The target is a uroporphyrinogen decarboxylase (URO-D) domain-containing protein from Lachnospiraceae.

Target sequence: MLKEHGVNNVFVDTDGDFTIMIPHFLEAGVDGFLPMDVNAGMDIVKVREQFPRLKFIGGFNKLMIAEGKEAIDREFDRILPVIRGGGYIVGSDHQVAPSTSLKDYQYYIQKLKEVMKQAGRDVR

Starting minibinder: SNFNLLVATRKEFLKKASDLIDDPVGYVMIPFGADKEVTPELVEFSAQIIPDLFDLSEKEFKEAKKEVKKALKKAKKEGKNVFLLVPAEDL

Co-folded model of the target and the binder:
Amino acid sequence: MLKEHGVNNVFVDTDGDFTIMIPHFLEAGVDGFLPMDVNAGMDIVKVREQFPRLKFIGGFNKLMIAEGKEAIDREFDRILPVIRGGGYIVGSDHQVAPSTSLKDYQYYIQKLKEVMKQAGRDVR
Amino acid sequence: SNFNLLVATRKEFLKKASDLIDDPVGYVMIPFGADKEVTPELVEFSAQIIPDLFDLSEKEFKEAKKEVKKALKKAKKEGKNVFLLVPAEDL
């Protein structure tokens, strides 16, 4: 793999539900994945339980932002163990949806700030 | 500015992000619209997010809005996305 040429991690950018293929990617030297599309069936919490060293970018269900405060809170509660475990760049599993209200997106941002601050205090 | 705005394909973004994934500081990623028409509504929505991230002054907000608009126009022209990639300690 490319780690010795200034590349620290090898990531695969893939959509869909590829959970069953993860062991083959690991055998090939893959370190992580994006965007971890929740609505296609990917679940960073379940995957991290089976493969504790696997790394992620994304994986927050973007549709929960449009559902508002309670859904946003539940989605953060769901992914919190992976946030605390590290090896994870937190973000929605796809681009910002223009149909999401500004109020709901602002709540998502405020909650993200709170969660990351709490996770930082817990990592010692 | 402190806005780590990145006009990039997902592959280009990934190269940068993979170097940061193990940083104990932690990072968050906020993707802005891609493959979408750059409309005044998209610019305004995107620019409103930035004050909530960084607690910007009015002057800083105006600068951020200009940078977001420029990044979105460049991304559309080049067929790319815009990402914010922000250290969690800066939130």

All structures and binding effects here are inferred by computation, not observed.

Problem 1. Does changing the binder by Ile21→Ala + Tyr27→His + Val28→Leu give better predicted affinity than the parent, meaning the leading design at each step?

Solution. No, far poorer, and the variant cannot be placed reliably. Ile21 lies against the target's Asn9, Phe11, Lys55, Gly87, Tyr88 and Ile89. Alanine probably leaves that pocket underfilled, though the strand changes at 27 and 28 may contribute.

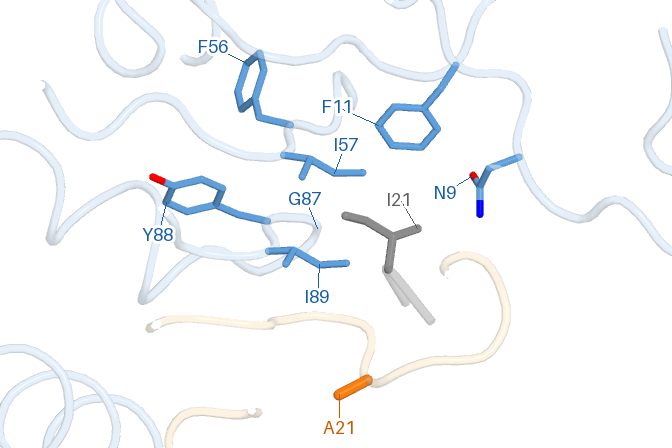
Ile21→Ala near the target's Phe11, Tyr88 and Ile89, with the old side chain gray, the new one orange and target residues blue. Each close-up shows one of several predicted models, with close polar atoms joined by dashes; the text goes by what most predictions agree on, which may be fewer bonds.

Problem 2. Does Tyr27→Met + Phe32→Ser + Gly33→Leu leave predicted binding intact?

Solution. Yes, essentially untouched, and the parent stays. Met27 keeps the backbone hydrogen bond to the target's Val90, which needs no particular side chain. Ser32 bonds to the target's Gln95 and Leu33 reaches its Pro98, but the binder shifts and loses other contacts, perhaps cancelling the gains.

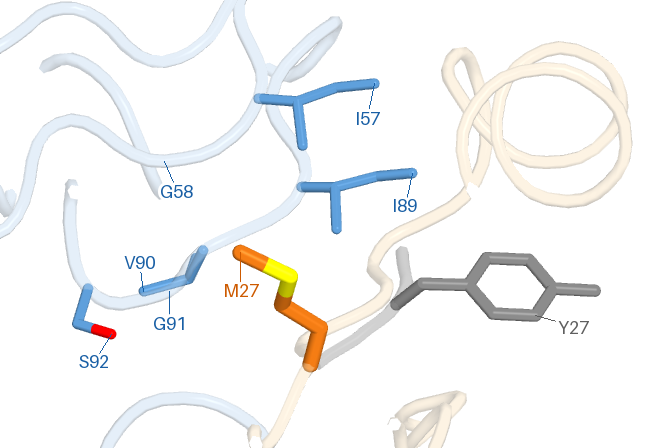
Tyr27→Met beside the target's Ile89, Val90 and Gly91.

Problem 3. Is predicted binding enhanced by Asp22→Pro?

Solution. No, it is greatly diminished. In the loop after the first helix, Asp22 hydrogen-bonds to the target's Asn9 and forms a salt bridge with its Lys55. Proline can do neither, and the binder shifts, suggesting that the carboxylate anchors this loop.

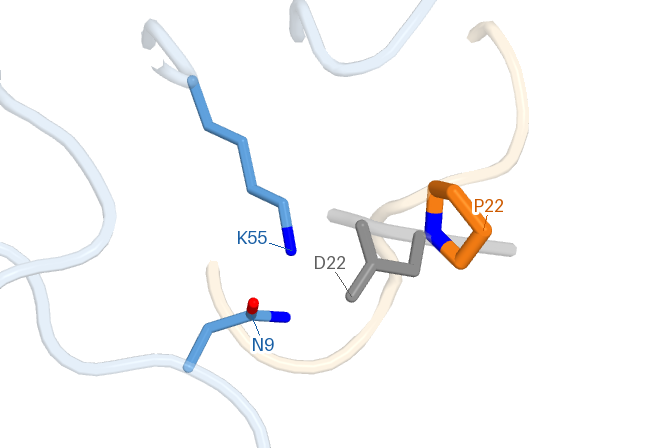
Asp22→Pro with the target's Asn9 and Lys55.

Problem 4. Is Pro31→Ser + Lys36→Asn + Phe45→Leu a predicted improvement or a regression?

Solution. Neither; it performs on par, so the parent remains. Ser31 loses the backbone bond to the target's Val96, while Asn36, like the lysine, only grazes Gln95. On the second helix, Leu45 keeps the target's Leu102 but gives up Val96, Thr100 and Tyr105. New contacts from the binder's Met29 to Ile57 and Gly91 may compensate.

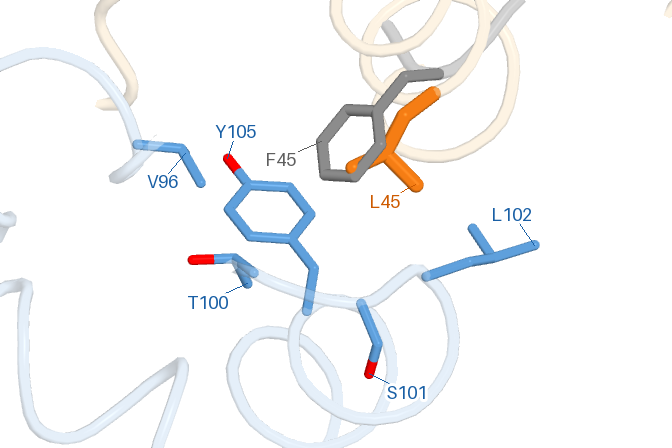
Phe45→Leu among the target's Val96, Leu102 and Tyr105.

Problem 5. Would ordering Arg10→Gln + Leu14→Met + Asp22→Arg be expected to give me a better binder?

Solution. No, a worse one. Gln10 trades salt bridges with the target's Asp13 and Asp15 for contacts with His94 and Gln95, and Met14 leaves Phe11 as the binder shifts. Arg22 finds no lasting partner, plausibly because the target's Lys55 repels it. The lost charge pairs are likely, but unseparated, causes.

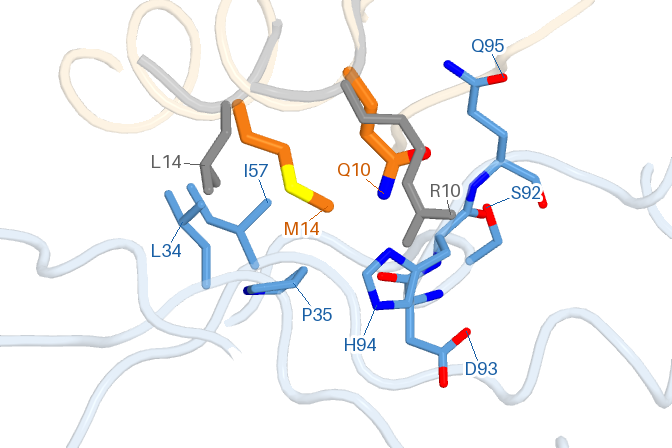
Arg10→Gln + Leu14→Met near the target's Leu34, Pro35, His94 and Gln95.

Problem 6. Does Phe13→Leu + Leu14→Lys + Pro31→Phe give better predicted affinity?

Solution. Yes, better affinity, and this becomes the parent. On the first helix, Lys14 still rests against the target's Phe11 and Leu34 and adds a hydrogen bond to the Phe11 backbone, while Leu13 gives up Ile57. Phe31 keeps the bond to the target's Val96 and also reaches His94. No single change can be credited.

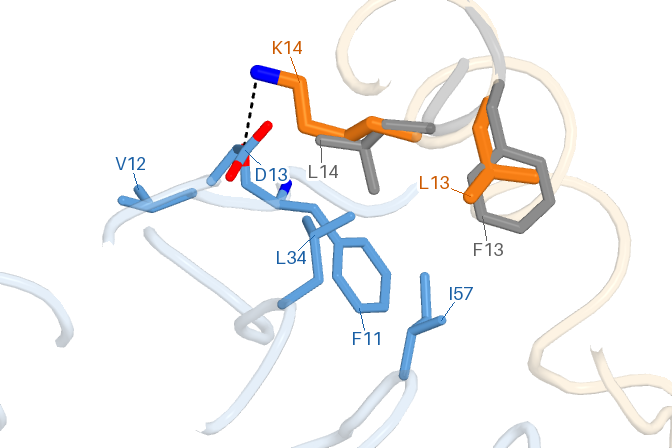
Leu14→Lys + Phe13→Leu beside the target's Phe11, Leu34 and Ile57.

Problem 7. Does Leu13→Tyr + Val28→Thr + Ala88→Leu leave predicted binding intact?

Solution. No, it impairs binding severely, and is discarded. Tyr13 and Leu88 gain contact with the target's Leu34 and Leu112, respectively. Thr28 bonds to the target's Val90 backbone but loses Met116, and the binder's Arg10 loses Asp15. A hydroxyl at 28 may suit this nonpolar patch poorly, or Leu88 may crowd it.

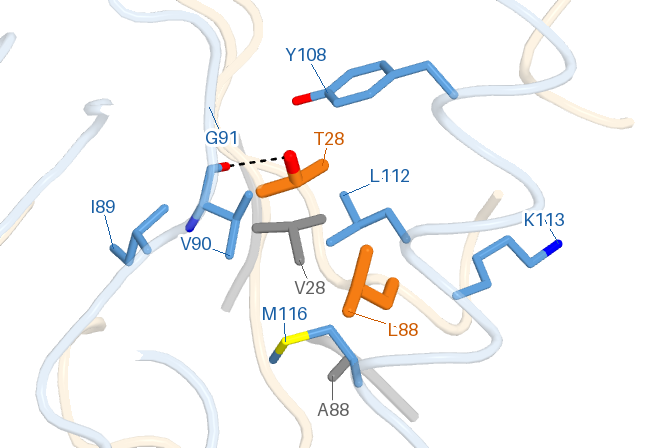
Val28→Thr + Ala88→Leu near the target's Val90, Leu112 and Met116.

Problem 8. Is predicted binding enhanced by Asp19→Glu + Lys36→His + Leu85→Glu?

Solution. No, it is sharply diminished, and no credible complex emerges. The old contacts are too modest to explain this: Lys36 meets the target's Pro98, while Asp19 and Leu85 only brush Asn8 and Ile89. A charge at 85 might destabilize the binder's third strand.

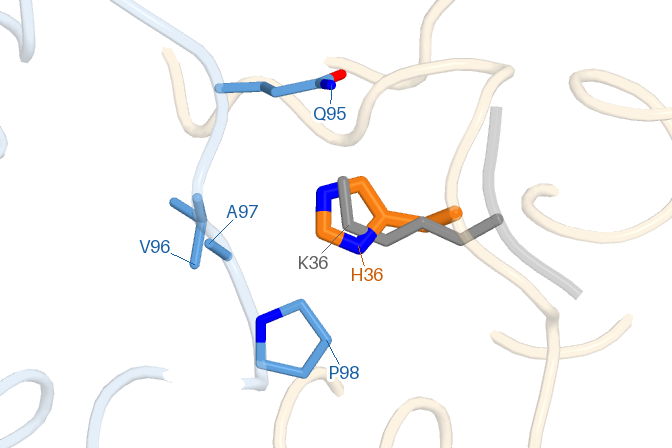
Lys36→His near the target's Gln95 and Pro98.

Problem 9. Is Gly33→Thr + Gln48→His + Leu91→Tyr a predicted improvement or a regression?

Solution. Neither; it matches the parent, which stays. Thr33 bonds to the target's Val96 backbone in place of Gln95, and His48 preserves contacts with Leu102 and Gln106. At the binder's tail, Tyr91 holds the target's Lys113 but releases Leu112 and Met116. These positions appear fairly tolerant.

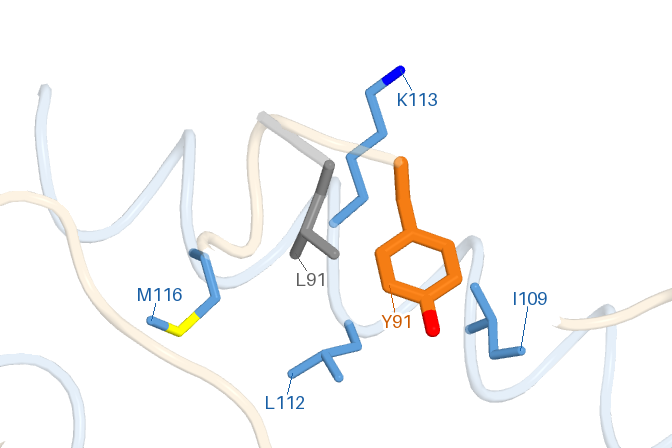
Leu91→Tyr beside the target's Leu112, Lys113 and Met116.

Problem 10. Would ordering Ser18→Met + Asp22→His + Ile49→Val be expected to give me a better binder?

Solution. No, a much worse one. Met18 loses the hydrogen bond to the target's Asn9 and the contact with Phe11, and His22 bonds to neither Asn9 nor Lys55. Val49 keeps the target's Tyr105 and adds Ile109, so the dismantled network around Asn9 is the likelier cause.

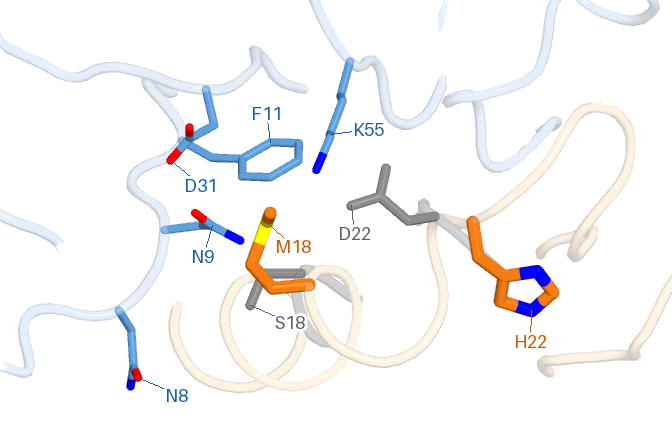
Ser18→Met + Asp22→His around the target's Asn9, Phe11 and Lys55.

Problem 11. Does Ile21→Leu + Lys36→Val + Leu42→Met give better predicted affinity?

Solution. No, far poorer. Leu21 occupies much the same pocket but exchanges the target's Asn9 for Ile57. Val36 loses the target's Pro98, and position 42 has no stable target contact either way. The pocket may prefer isoleucine's branching, though these small differences hardly explain so large a drop.

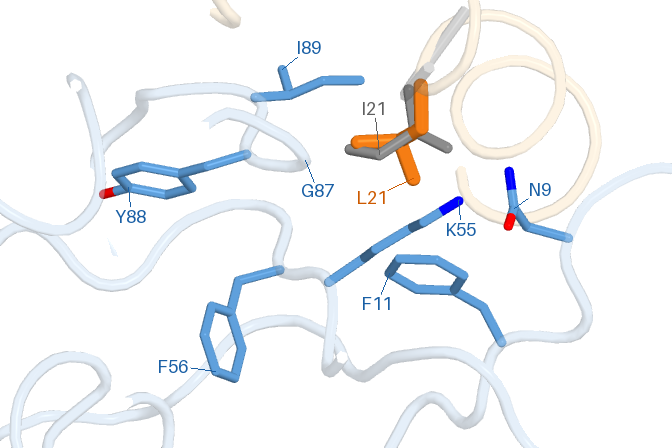
Ile21→Leu among the target's Asn9, Phe11, Lys55 and Ile89.

Problem 12. Does Lys14→Asp leave predicted binding intact?

Solution. No, it impairs binding. Asp14 still touches the target's Phe11 and Leu34, but the bond to the Phe11 backbone goes, as does the binder's Ser18 contact with Phe11. A short, charged side chain probably suits this hydrophobic patch less than lysine's long hydrocarbon stem, especially near the target's Asp13.

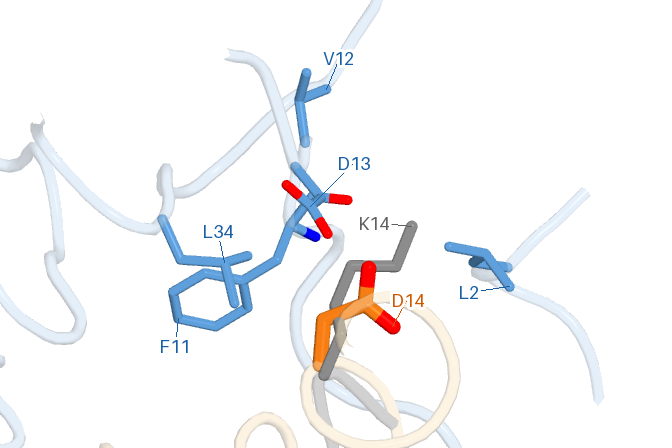
Lys14→Asp near the target's Phe11, Asp13 and Leu34.

Problem 13. Is predicted binding enhanced by Arg10→Lys + Ile21→Leu + Ile30→Ala?

Solution. No, it is heavily diminished, with no dependable binding arrangement. Lysine lacks the forked head that arginine offers the target's Asp13 and Asp15, and alanine removes most of the side chain that meets Ile109. Leu21 recurs from step 11, which casts suspicion on it without isolating it.

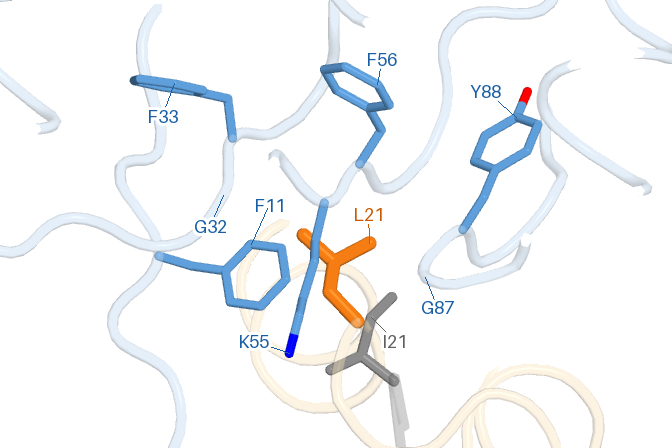
Ile21→Leu near the target's Phe11, Lys55 and Tyr88.

Problem 14. Is Ile49→Tyr a predicted improvement or a regression?

Solution. A regression. On the second helix, Tyr49 keeps the target's Tyr105 and adds Leu102, but the binder's neighboring Phe45 loses Val96. The larger ring may disturb how the helix sits despite the added contact.

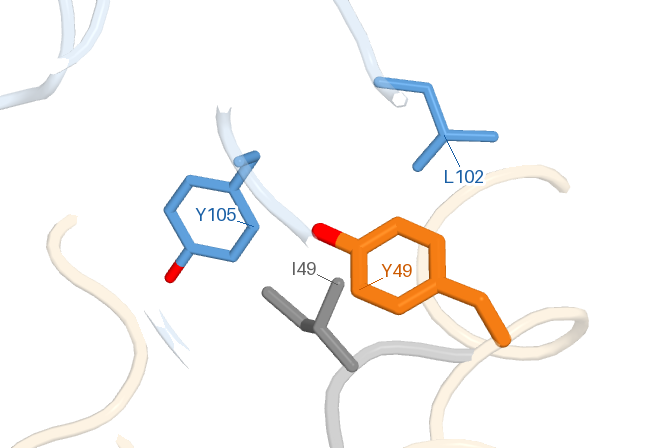
Ile49→Tyr against the target's Leu102 and Tyr105.

Problem 15. Would ordering Ile21→Ser be expected to give me a better binder?

Solution. No, a far worse one, whose position on the target is unresolved. This lone change shows how much the prediction depends on Ile21. Small, polar serine presumably cannot fill the space between the target's Phe11, Tyr88 and Ile89.

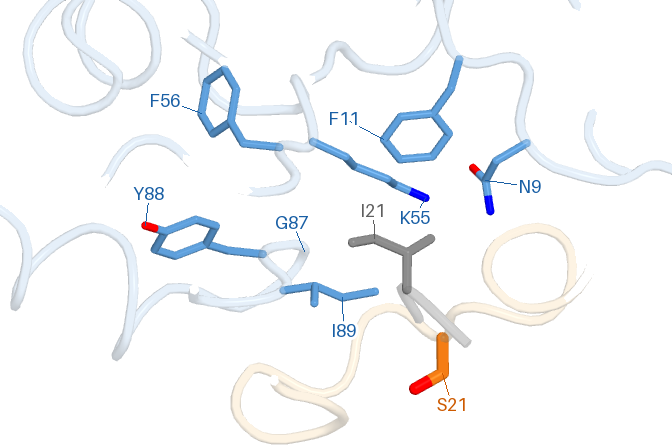
Ile21→Ser among the target's Phe11, Tyr88 and Ile89.

Problem 16. Does Tyr27→His + Phe31→Asn + Asp52→Ser give better predicted affinity?

Solution. Yes, better affinity, making this the new parent. His27 and Asn31 preserve the backbone bonds to the target's Val90 and Val96, though His94 contact is lost. Ser52 meets the target's Ile109, where aspartate had no regular partner, and the binder's Ala34 and Leu53 gain bonds to Gln95 and Lys113. Removing a charge beside Ile109 may help, but the changes are not tested separately.

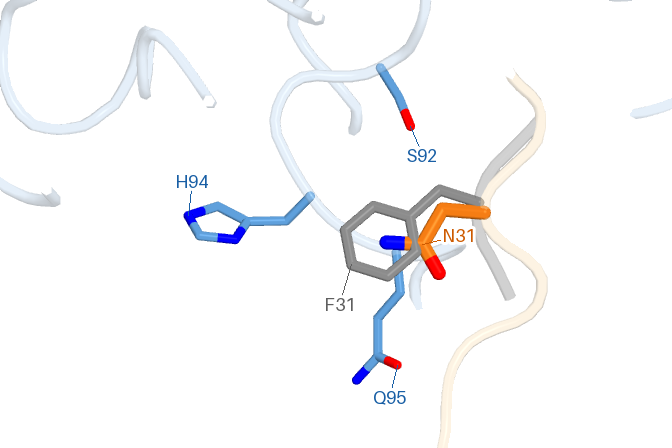
Phe31→Asn beside the target's Ser92, His94 and Gln95.

Problem 17. Does Asp22→Gln leave predicted binding intact?

Solution. No, it impairs binding greatly. Glutamine is longer and uncharged, and loses both the hydrogen bond to the target's Asn9 and the salt bridge to Lys55. The binder's Ile21 also slips off Asn9. Polarity alone seems insufficient at 22.

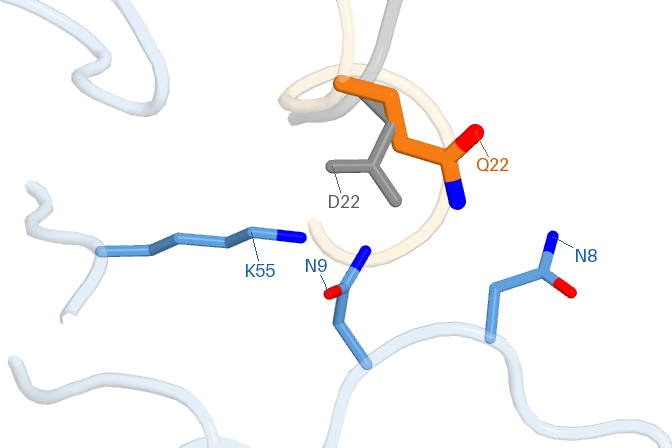
Asp22→Gln near the target's Asn8, Asn9 and Lys55.

Problem 18. Is predicted binding enhanced by Val28→Leu + Asn31→His + Gln48→Tyr?

Solution. No, it is strongly diminished. Leu28 still meets the target's Leu112 and Met116, but His31 loses the Val96 bond, Tyr48 leaves Leu102, and the binder shifts. Since step 4 tolerates losing that bond, extra bulk at 28 or 48 is a plausible cause.

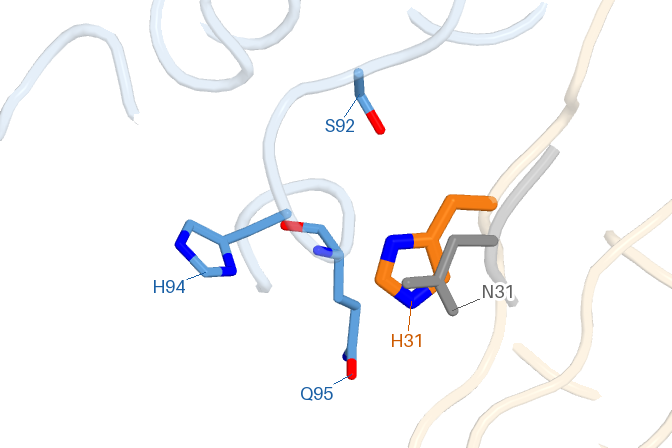
Asn31→His beside the target's Ser92, His94 and Gln95.

Problem 19. Is Lys14→Val a predicted improvement or a regression?

Solution. An improvement, and it is kept. Val14 retains the target's Phe11 and Leu34 without lysine's hydrogen bond, suggesting that nonpolar fit matters more here. The binder's Arg10 loses its salt bridge to Asp15, while its loop at 23 to 25 gains contacts with the target's Arg121 and Arg124, which may also contribute.

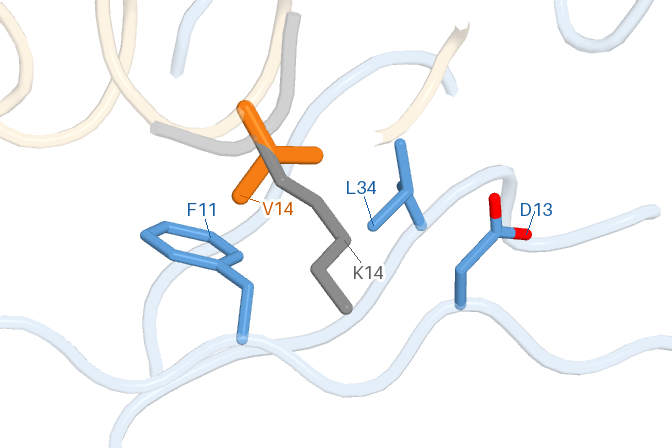
Lys14→Val beside the target's Phe11, Asp13 and Leu34.

The best design carries Phe13→Leu + Leu14→Val + Tyr27→His + Pro31→Asn + Asp52→Ser. It has a confidently modelled interface and is predicted to bind far better than the start.

Final sequence: SNFNLLVATRKELVKKASDLIDDPVGHVMINFGADKEVTPELVEFSAQIIPSLFDLSEKEFKEAKKEVKKALKKAKKEGKNVFLLVPAEDL

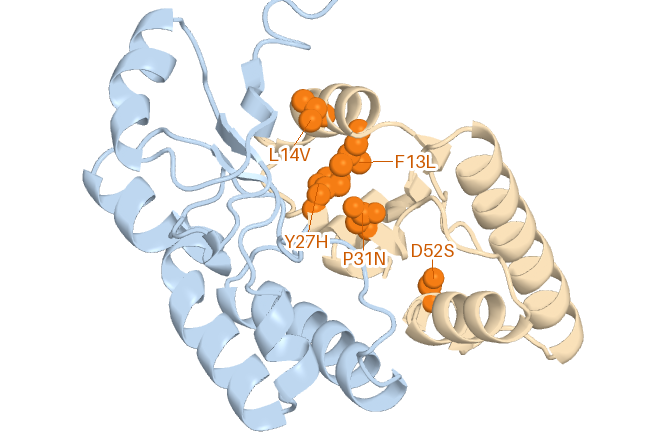
The whole final complex, with the target pale blue, the binder pale orange and side chains that differ from the start as orange spheres.

The predictions favor, above all, isoleucine at binder position 21, in the pocket by the target's Phe11, Tyr88 and Ile89, and aspartate at 22, facing Asn9 and Lys55. Every variant that replaces either is predicted to bind worse. They also favor a compact hydrophobic residue at 14, against the target's Phe11 and Leu34. With less direct evidence, they support Ser18 by the target's Asn9 and Arg10 by its Asp13.

The binder's strand from 27 to 31 pairs with the target's Val90 and Val96 through its backbone, and tolerates several side chains at 27 and 31. Its Val28 and Ile30 supply nonpolar contact with the target's Leu112, Met116 and Ile109, while Phe45 on the second helix covers Leu102 and Tyr105. The predictions argue against shrinking 21, removing the negative charge at 22, or placing aspartate at 14 or tyrosine at 49, and more tentatively against a larger or polar residue at 28.